# A minibinder against the BIG2 domain of the phage T3 minor capsid protein

The starting design is a largely helical minibinder of 94 residues that lays a single strand between strands of its target, the BIG2 domain of the Enterobacteria phage T3 minor capsid protein.

Target sequence: TGVTLSQKTMTLVEGASRALTGTVQPSDANQSLSWSSSAEDVAVWEAGKVVAKGVGTADITATTSNG

Starting design: SNEFRKRLLEELREIIEKEKDPEVRKLLEQLLRILEDVYEAENSEEDDGKSVKIIVLGALMRKIRKYMKDKDALNKIIRIVYEMTGGEDDFFLN

Predicted structure:
Amino acid sequence: TGVTLSQKTMTLVEGASRALTGTVQPSDANQSLSWSSSAEDVAVWEAGKVVAKGVGTADITATTSNG
Amino acid sequence: SNEFRKRLLEELREIIEKEKDPEVRKLLEQLLRILEDVYEAENSEEDDGKSVKIIVLGALMRKIRKYMKDKDALNKIIRIVYEMTGGEDDFFLN
Repeated sequence: TGVTLSQKTMTLVEGASRALTGTVQPSDANQSLSWSSSAEDVAVWEAGKVVAKGVGTADITATTSNG
Repeated sequence: SNEFRKRLLEELREIIEKEKDPEVRKLLEQLLRILEDVYEAENSEEDDGKSVKIIVLGALMRKIRKYMKDKDALNKIIRIVYEMTGGEDDFFLN
């Protein structure tokens, strides 16, 4: 199985949020995703959105439930 | 294209090289590091799990705009950021 995200980069100002979704392949697989951030002081994923916190860059990664 | 964005990074490096105010140089060097991360993310290929590079520059650009006196160089920097980030959001808070 694999994950397809809607974009490679996302630019936000501090305090802003923007939707980020992912698609699990194949389409009949479990659609559950785990989300992580490499720098939570810069940005996090929360409730369907990326939320910007502070200056910098962060990698937000979507991972399938079966890896 | 990758060559266009590579040239944009070189333009920023040239501006930094000419900048004599050490406080402004520090801000511009921070900007350069962030934009280099953007460039690397745009050029990476991944097979499995997917990541999105999140870029947050608002406070940094406000400081650069406040302290940088060379307005022609500032305009080039604003254009570089716009082009490197895909034209999203006005970080300059005019």

Binder residues 51 to 56 form this strand, whose backbone pairs with target Lys8, Met10 and Leu12 along one edge and target Gly56, Ala58 and Ile60 along the other. The binder's Val52, Ile54 and Val56 face largely nonpolar target surface, while its helices and loops add contacts around the rim. All structures, like every gain, loss or lack of change described here, are computed rather than measured. Each mutant carries substitutions in the working design, the best binder up to that point.

## The paired strand and its flanks

For p.Lys53Asn, the predicted effect on binding is neutral. Asparagine keeps the backbone hydrogen bonds with target Lys8 and Met10 and replaces the salt bridge to target Asp59 with a hydrogen bond, which suggests that the charge is dispensable. The starting design remains the working design.

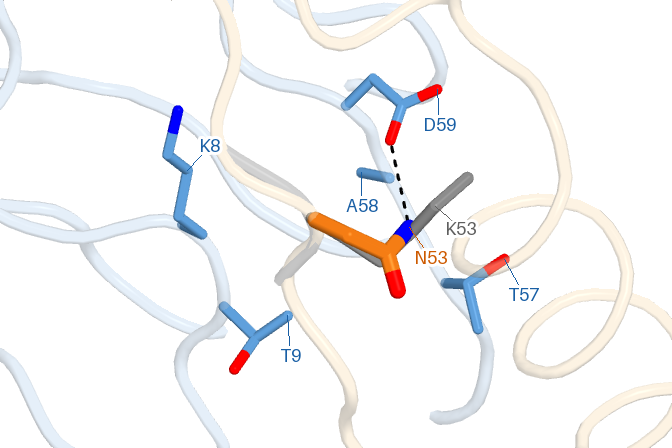
The p.Lys53Asn site, with the old side chain gray, the new one orange, and target residues including Lys8 and Asp59 blue. Only one of the repeated predictions is pictured each time, with dashes for its possible hydrogen bonds; only those that persist from model to model count as bonds in the text.

If we introduce p.Ser44Lys and p.Thr85Asn, we expect steady binding. Binder residue 44 gives up a backbone hydrogen bond to target Lys8, residue 85 now only grazes target Thr11, and the salt bridges to target Arg18 disappear. New loop contacts with Thr11 and Arg18 may compensate. Neither substitution is kept.

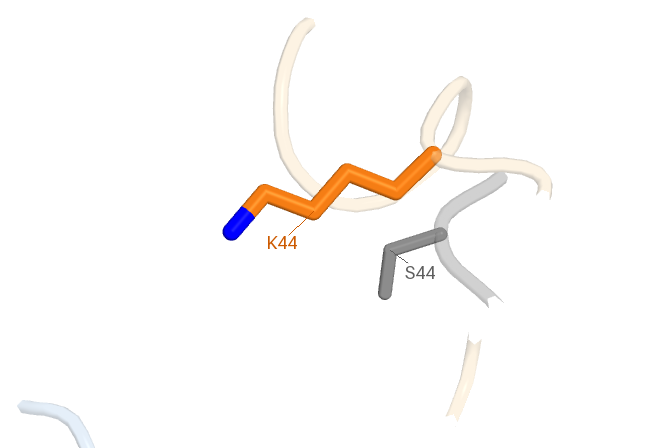
The p.Ser44Lys site, with no target residue near enough to be drawn.

In a word, the prediction for p.Glu45Pro, p.Ser51Thr and p.Ile55Ala together is better. Binder residue 45 has no stable target contact before or after. Threonine at 51 keeps the hydrogen bond to target Thr61 and, a methyl group larger, also rests against target Asp59. Alanine at 55 sheds the packing against target Thr11 but preserves the backbone pairing. A smaller side chain may let the strand settle more easily, although no single substitution can be credited. All three enter the working design.

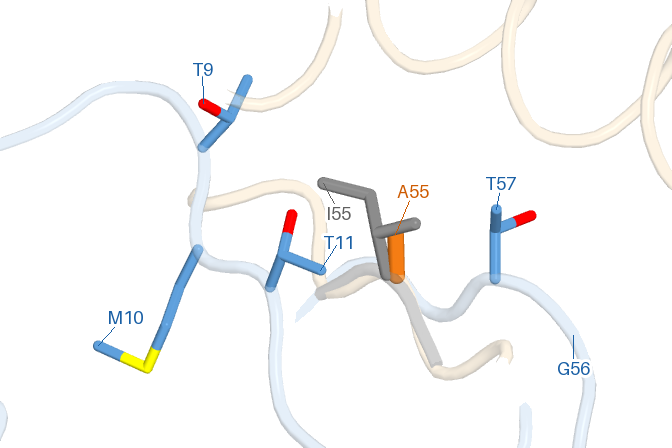
The p.Ile55Ala site beside target Met10, Thr11 and Thr57.

As a binder, the mutant with p.Val56Tyr and p.Glu88Arg is predicted to be inferior to the working design. Valine at 56 occupies a pocket formed by target Glu14, Val42, Ala52, Gly54 and Val55; tyrosine reaches target Leu12 but loses Glu14, Val42 and Val55. At binder position 88, a salt bridge with target Arg18 becomes an encounter between like charges. Poor fit, repulsion or both could be responsible, and the pair is discarded.

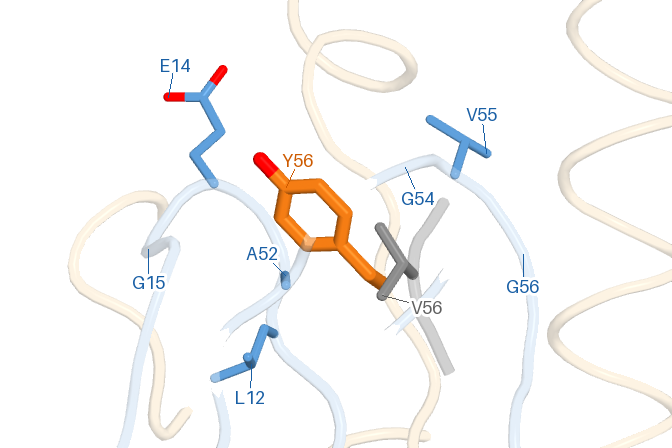
The p.Val56Tyr site among target Leu12, Glu14, Ala52 and Gly54.

## The rim around target Thr9 and Thr11

Relative to the working design, p.Glu42Leu gives a binder modelled as equivalent. Leucine cannot keep glutamate's hydrogen bond to target Thr9, but it lies against both Lys8 and Thr9 of the target, apparently an even exchange. Glutamate stays.

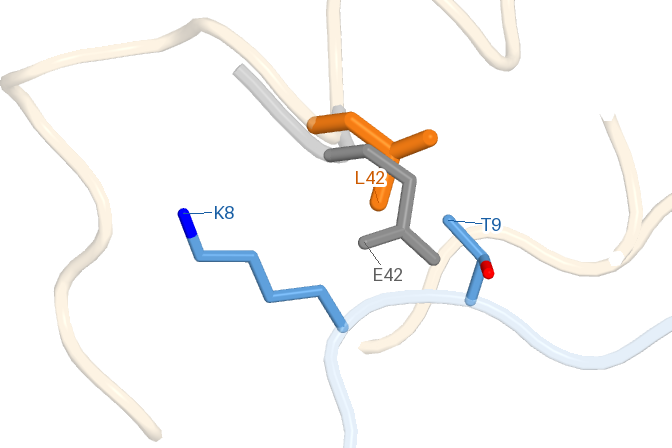
The p.Glu42Leu site next to target Lys8 and Thr9.

After p.Thr85Leu, the binder is expected to bind as before. Threonine sits against target Thr11, whereas leucine, like asparagine earlier, hardly reaches it. This contact seems to contribute little, and the working design is unchanged.

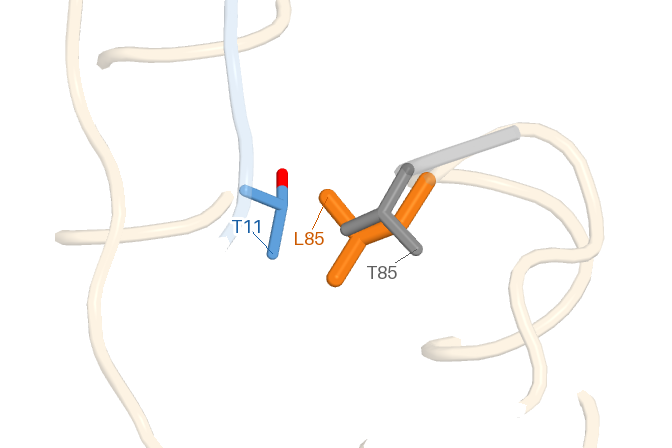
The p.Thr85Leu site with target Thr11.

## The strand between target Lys8 and Ile60

The computed verdict on p.Asp48Ser with p.Lys53Thr is neutral. Binder residue 48 loses only a marginal contact with target Val3. Threonine at 53 behaves as asparagine does, retaining the backbone pairing and hydrogen bonding to target Asp59. Neither substitution is adopted.

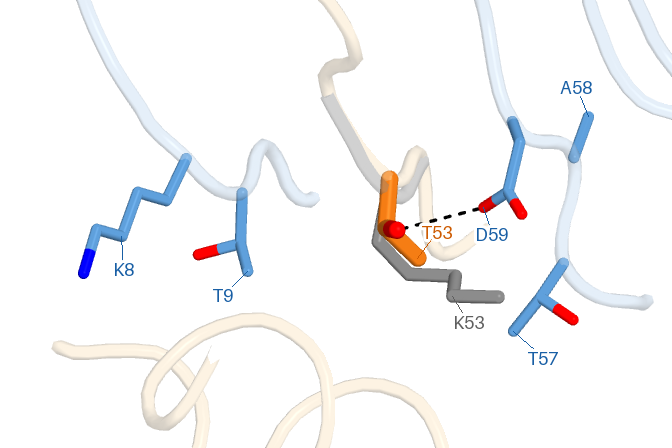
The p.Lys53Thr site near target Lys8, Thr57 and Asp59.

With p.Lys53Tyr and p.Ile54Ser introduced, we see far looser predicted binding. Tyrosine lies against target Asp59 without a polar bond. Serine forfeits isoleucine's packing with target Met10, Ala43, Val50 and Ile60, although both positions keep their backbone hydrogen bonds. Since position 53 tolerates other replacements, a small polar group in this hydrophobic pocket is the likelier cause, but tyrosine may contribute. The mutant is rejected.

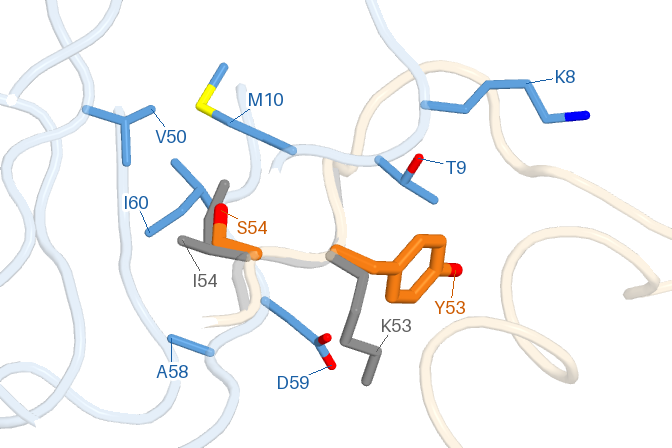
The p.Ile54Ser and p.Lys53Tyr sites with target Met10, Val50, Asp59 and Ile60.

Summed up in a word, the modelled effect of p.Lys50Asn, p.Lys53Thr and p.Phe91Glu is neutral. Asparagine adds a hydrogen bond to the backbone of target Ala62, threonine again trades the salt bridge with target Asp59 for a hydrogen bond, and glutamate largely abandons phenylalanine's contact with target Val13. These changes may be small or may cancel, and none is carried forward.

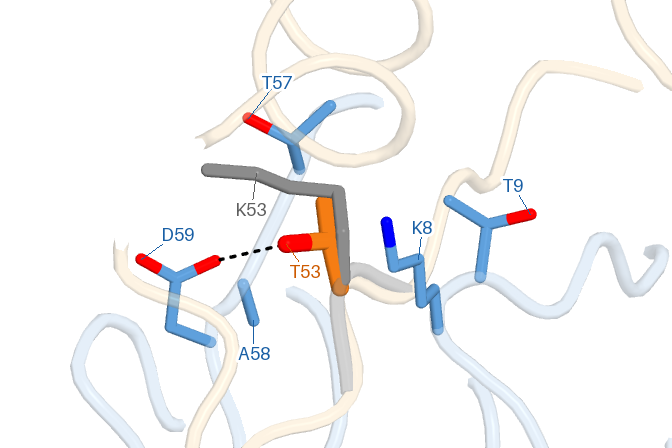
The p.Lys53Thr site with target Thr9, Ala58 and Asp59.

In terms of predicted binding, p.Val52Ser makes the binder slightly superior to the working design. Valine contacts target Leu5, Gln7, Thr9 and Leu20. Serine keeps the Leu20 contact and the pairing with target Ile60, and adds hydrogen bonds to the backbone of target Gln7 and Lys8. Its hydroxyl plausibly satisfies polar groups in this loop that valine can only cover. Serine joins the working design.

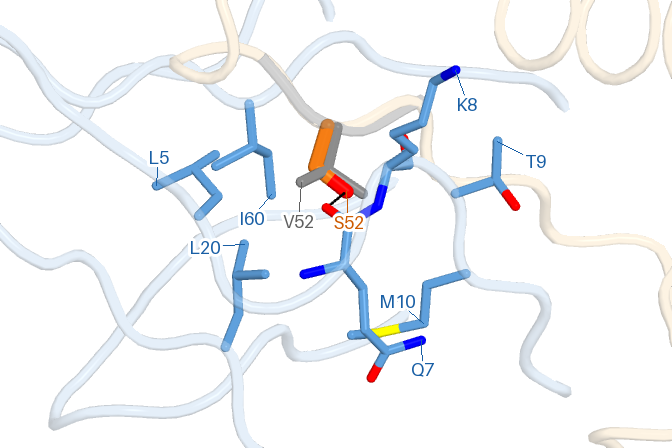
The p.Val52Ser site among target Leu5, Gln7, Lys8 and Leu20.

## The loops at either end of the strand

Compared with the working design, p.Gly49Tyr yields an equivalent binder by prediction. Backbone pairing with target Leu5 extends to target Val3, and the ring leans on target Lys8. Binder Asp47 meanwhile loses its salt bridge with that lysine, perhaps offsetting the gain. Glycine is retained.

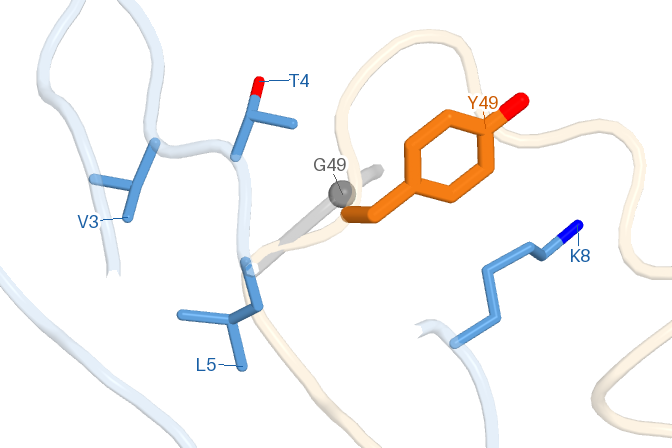
The p.Gly49Tyr site beside target Val3, Leu5 and Lys8.

Following p.Asp47Trp and p.Leu60Ile, the computed binding is much as before. Tryptophan replaces the salt bridge to target Lys8 with packing across target Leu5, Gln7 and Lys8, while isoleucine meets target Val55 just as leucine does. The surface around Lys8 appears to accept either a charged or an aromatic partner. The working design stands.

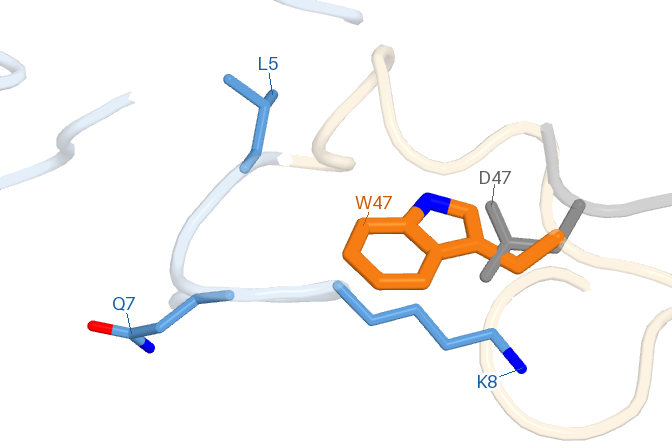
The p.Asp47Trp site with target Leu5, Gln7 and Lys8.

Evaluated for its effect on binding, p.Leu57Ile is predicted to be neutral. Both isomers touch target Thr11, and the mutant also shows a backbone hydrogen bond with target Leu12. The contacts do not explain why this brings no benefit, and leucine stays.

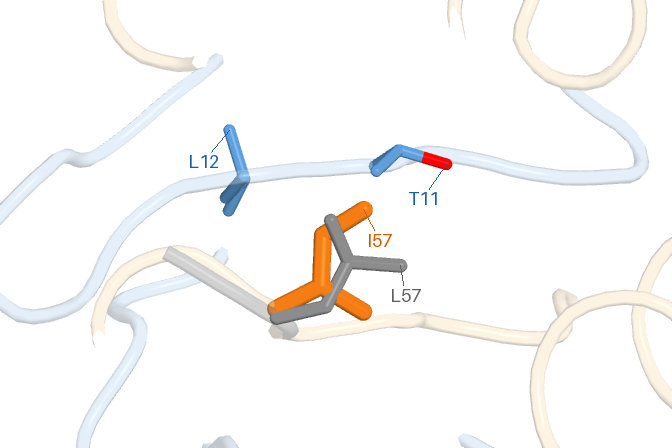
The p.Leu57Ile site next to target Thr11 and Leu12.

## The hydrophobic pockets and their borders

If we introduce p.Ile54Val and p.Asp89Phe, we expect slightly tighter binding. Valine loses target Met10 and Ile60 but, unlike serine, holds on to target Ala43 and Val50. Phenylalanine covers target Thr11 and Val13, which aspartate only skims, while binder Asn94 replaces binder Phe91 against Val13. The gain could come from the pocket, the loop or both, and the working design takes up the pair.

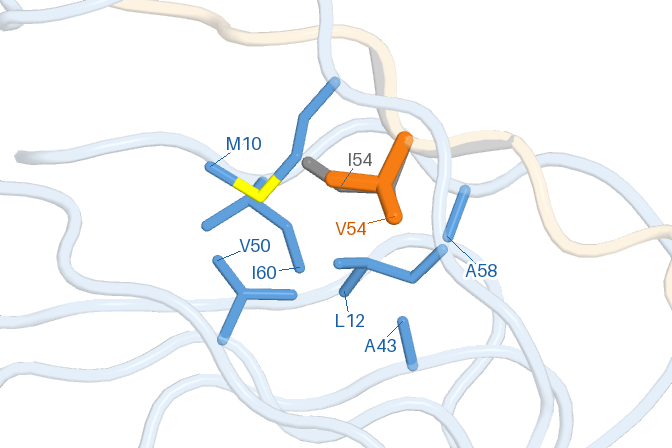
The p.Ile54Val site among target Met10, Ala43, Val50 and Ile60.

For p.Gln30Arg, the one-word prediction is neutral. Glutamine scarcely meets target Val55, whereas arginine lies along it and hydrogen bonds to its backbone. The cost of ordering a long, flexible side chain may absorb the benefit. The substitution is not kept.

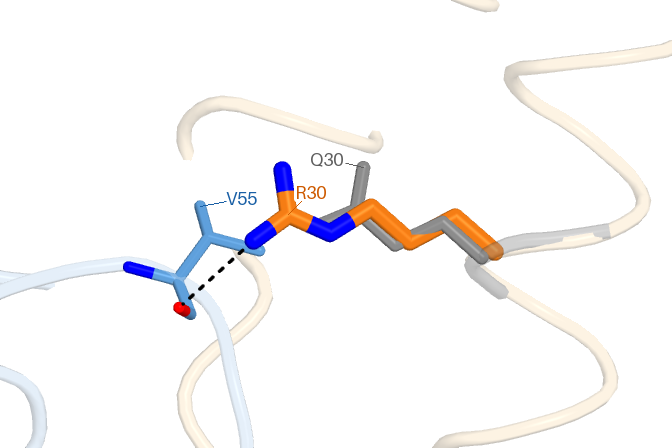
The p.Gln30Arg site with target Val55.

In binding the target, the p.Ala55Val mutant is modelled as inferior to the working design. Valine keeps the backbone pairing and restores the contact that the original isoleucine makes with target Thr11. However, binder Gly58 loses its hydrogen bond to target Glu14, and binder Asn94 leaves target Val13. A branched side chain here may displace neighbouring segments, an inference consistent with the earlier gain in the mutant containing p.Ile55Ala. Alanine stays.

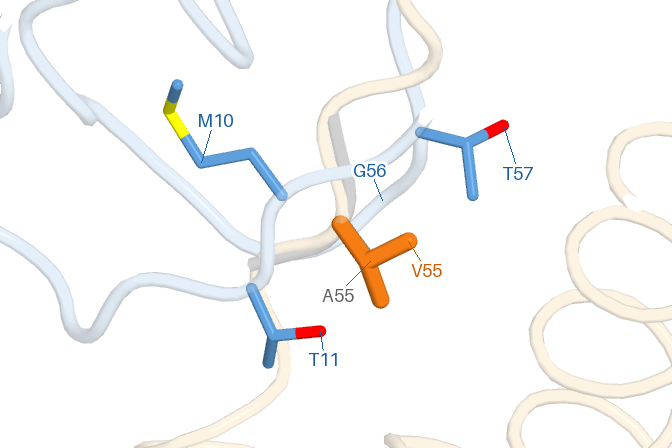
The p.Ala55Val site beside target Met10, Thr11 and Thr57.

Relative to the working design, p.Ile34Gln with p.Val56Gly is predicted to make a far poorer binder. The mutant cannot be placed on the target with confidence, so its contacts are unknown. Beforehand, binder Ile34 covers target Gly56 and Thr57, and binder Val56 fills the pocket at target Val42 and Ala52. Glycine would empty that pocket and loosen the strand, while glutamine would make a nonpolar contact polar, but their effects cannot be separated. Both are discarded.

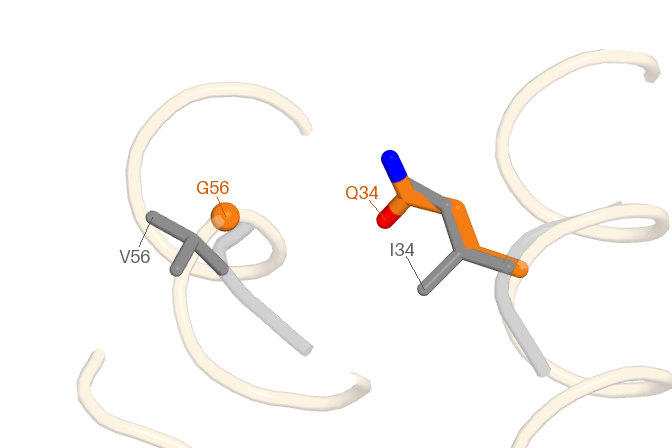
The p.Val56Gly and p.Ile34Gln sites, with the old binder laid onto the new pose and no target residue near enough to be drawn.

## The interface as a whole

The best design carries p.Glu45Pro, p.Ser51Thr, p.Val52Ser, p.Ile54Val, p.Ile55Ala and p.Asp89Phe. It is predicted to bind far better than the starting design, and its interface is modelled with confidence.

Final design: SNEFRKRLLEELREIIEKEKDPEVRKLLEQLLRILEDVYEAENSPEDDGKTSKVAVLGALMRKIRKYMKDKDALNKIIRIVYEMTGGEFDFFLN

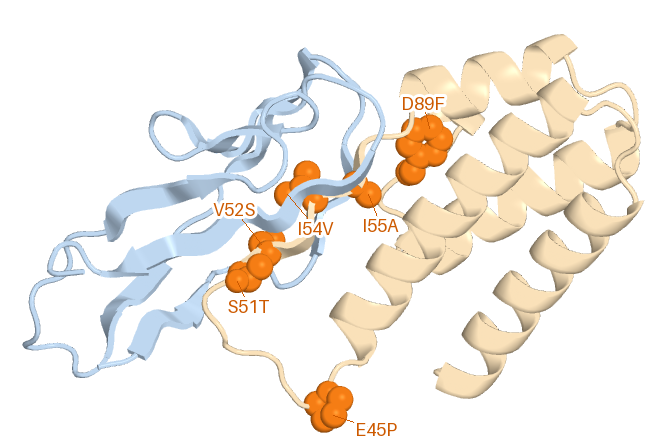
The whole final complex, with the target pale blue, the binder pale orange and side chains that differ from the start as orange spheres.

The predictions favor a binder strand, spanning positions 51 to 56, that pairs with the target along both edges and carries compact side chains. Position 52 benefits slightly from a serine that can bond to the backbone of target Gln7 and Lys8, and position 55 prefers alanine to a branched residue. Positions 54 and 56 appear to need aliphatic side chains for the target's pockets, valine or isoleucine at 54 and valine at 56, although that evidence comes from combined substitutions. Threonine at 51 and phenylalanine at 89 likewise belong to favored combinations.

Binder position 53 accepts lysine, asparagine or threonine, each a polar partner for target Asp59. Rim positions such as 30, 42, 47, 49 and 85 are tolerant, and added contacts there bring no clear predicted gain. The changes to avoid are valine at 55 and, with less certainty about individual blame, serine at 54, tyrosine or glycine at 56, tyrosine at 53, glutamine at 34, and a positive charge at 88 facing target Arg18.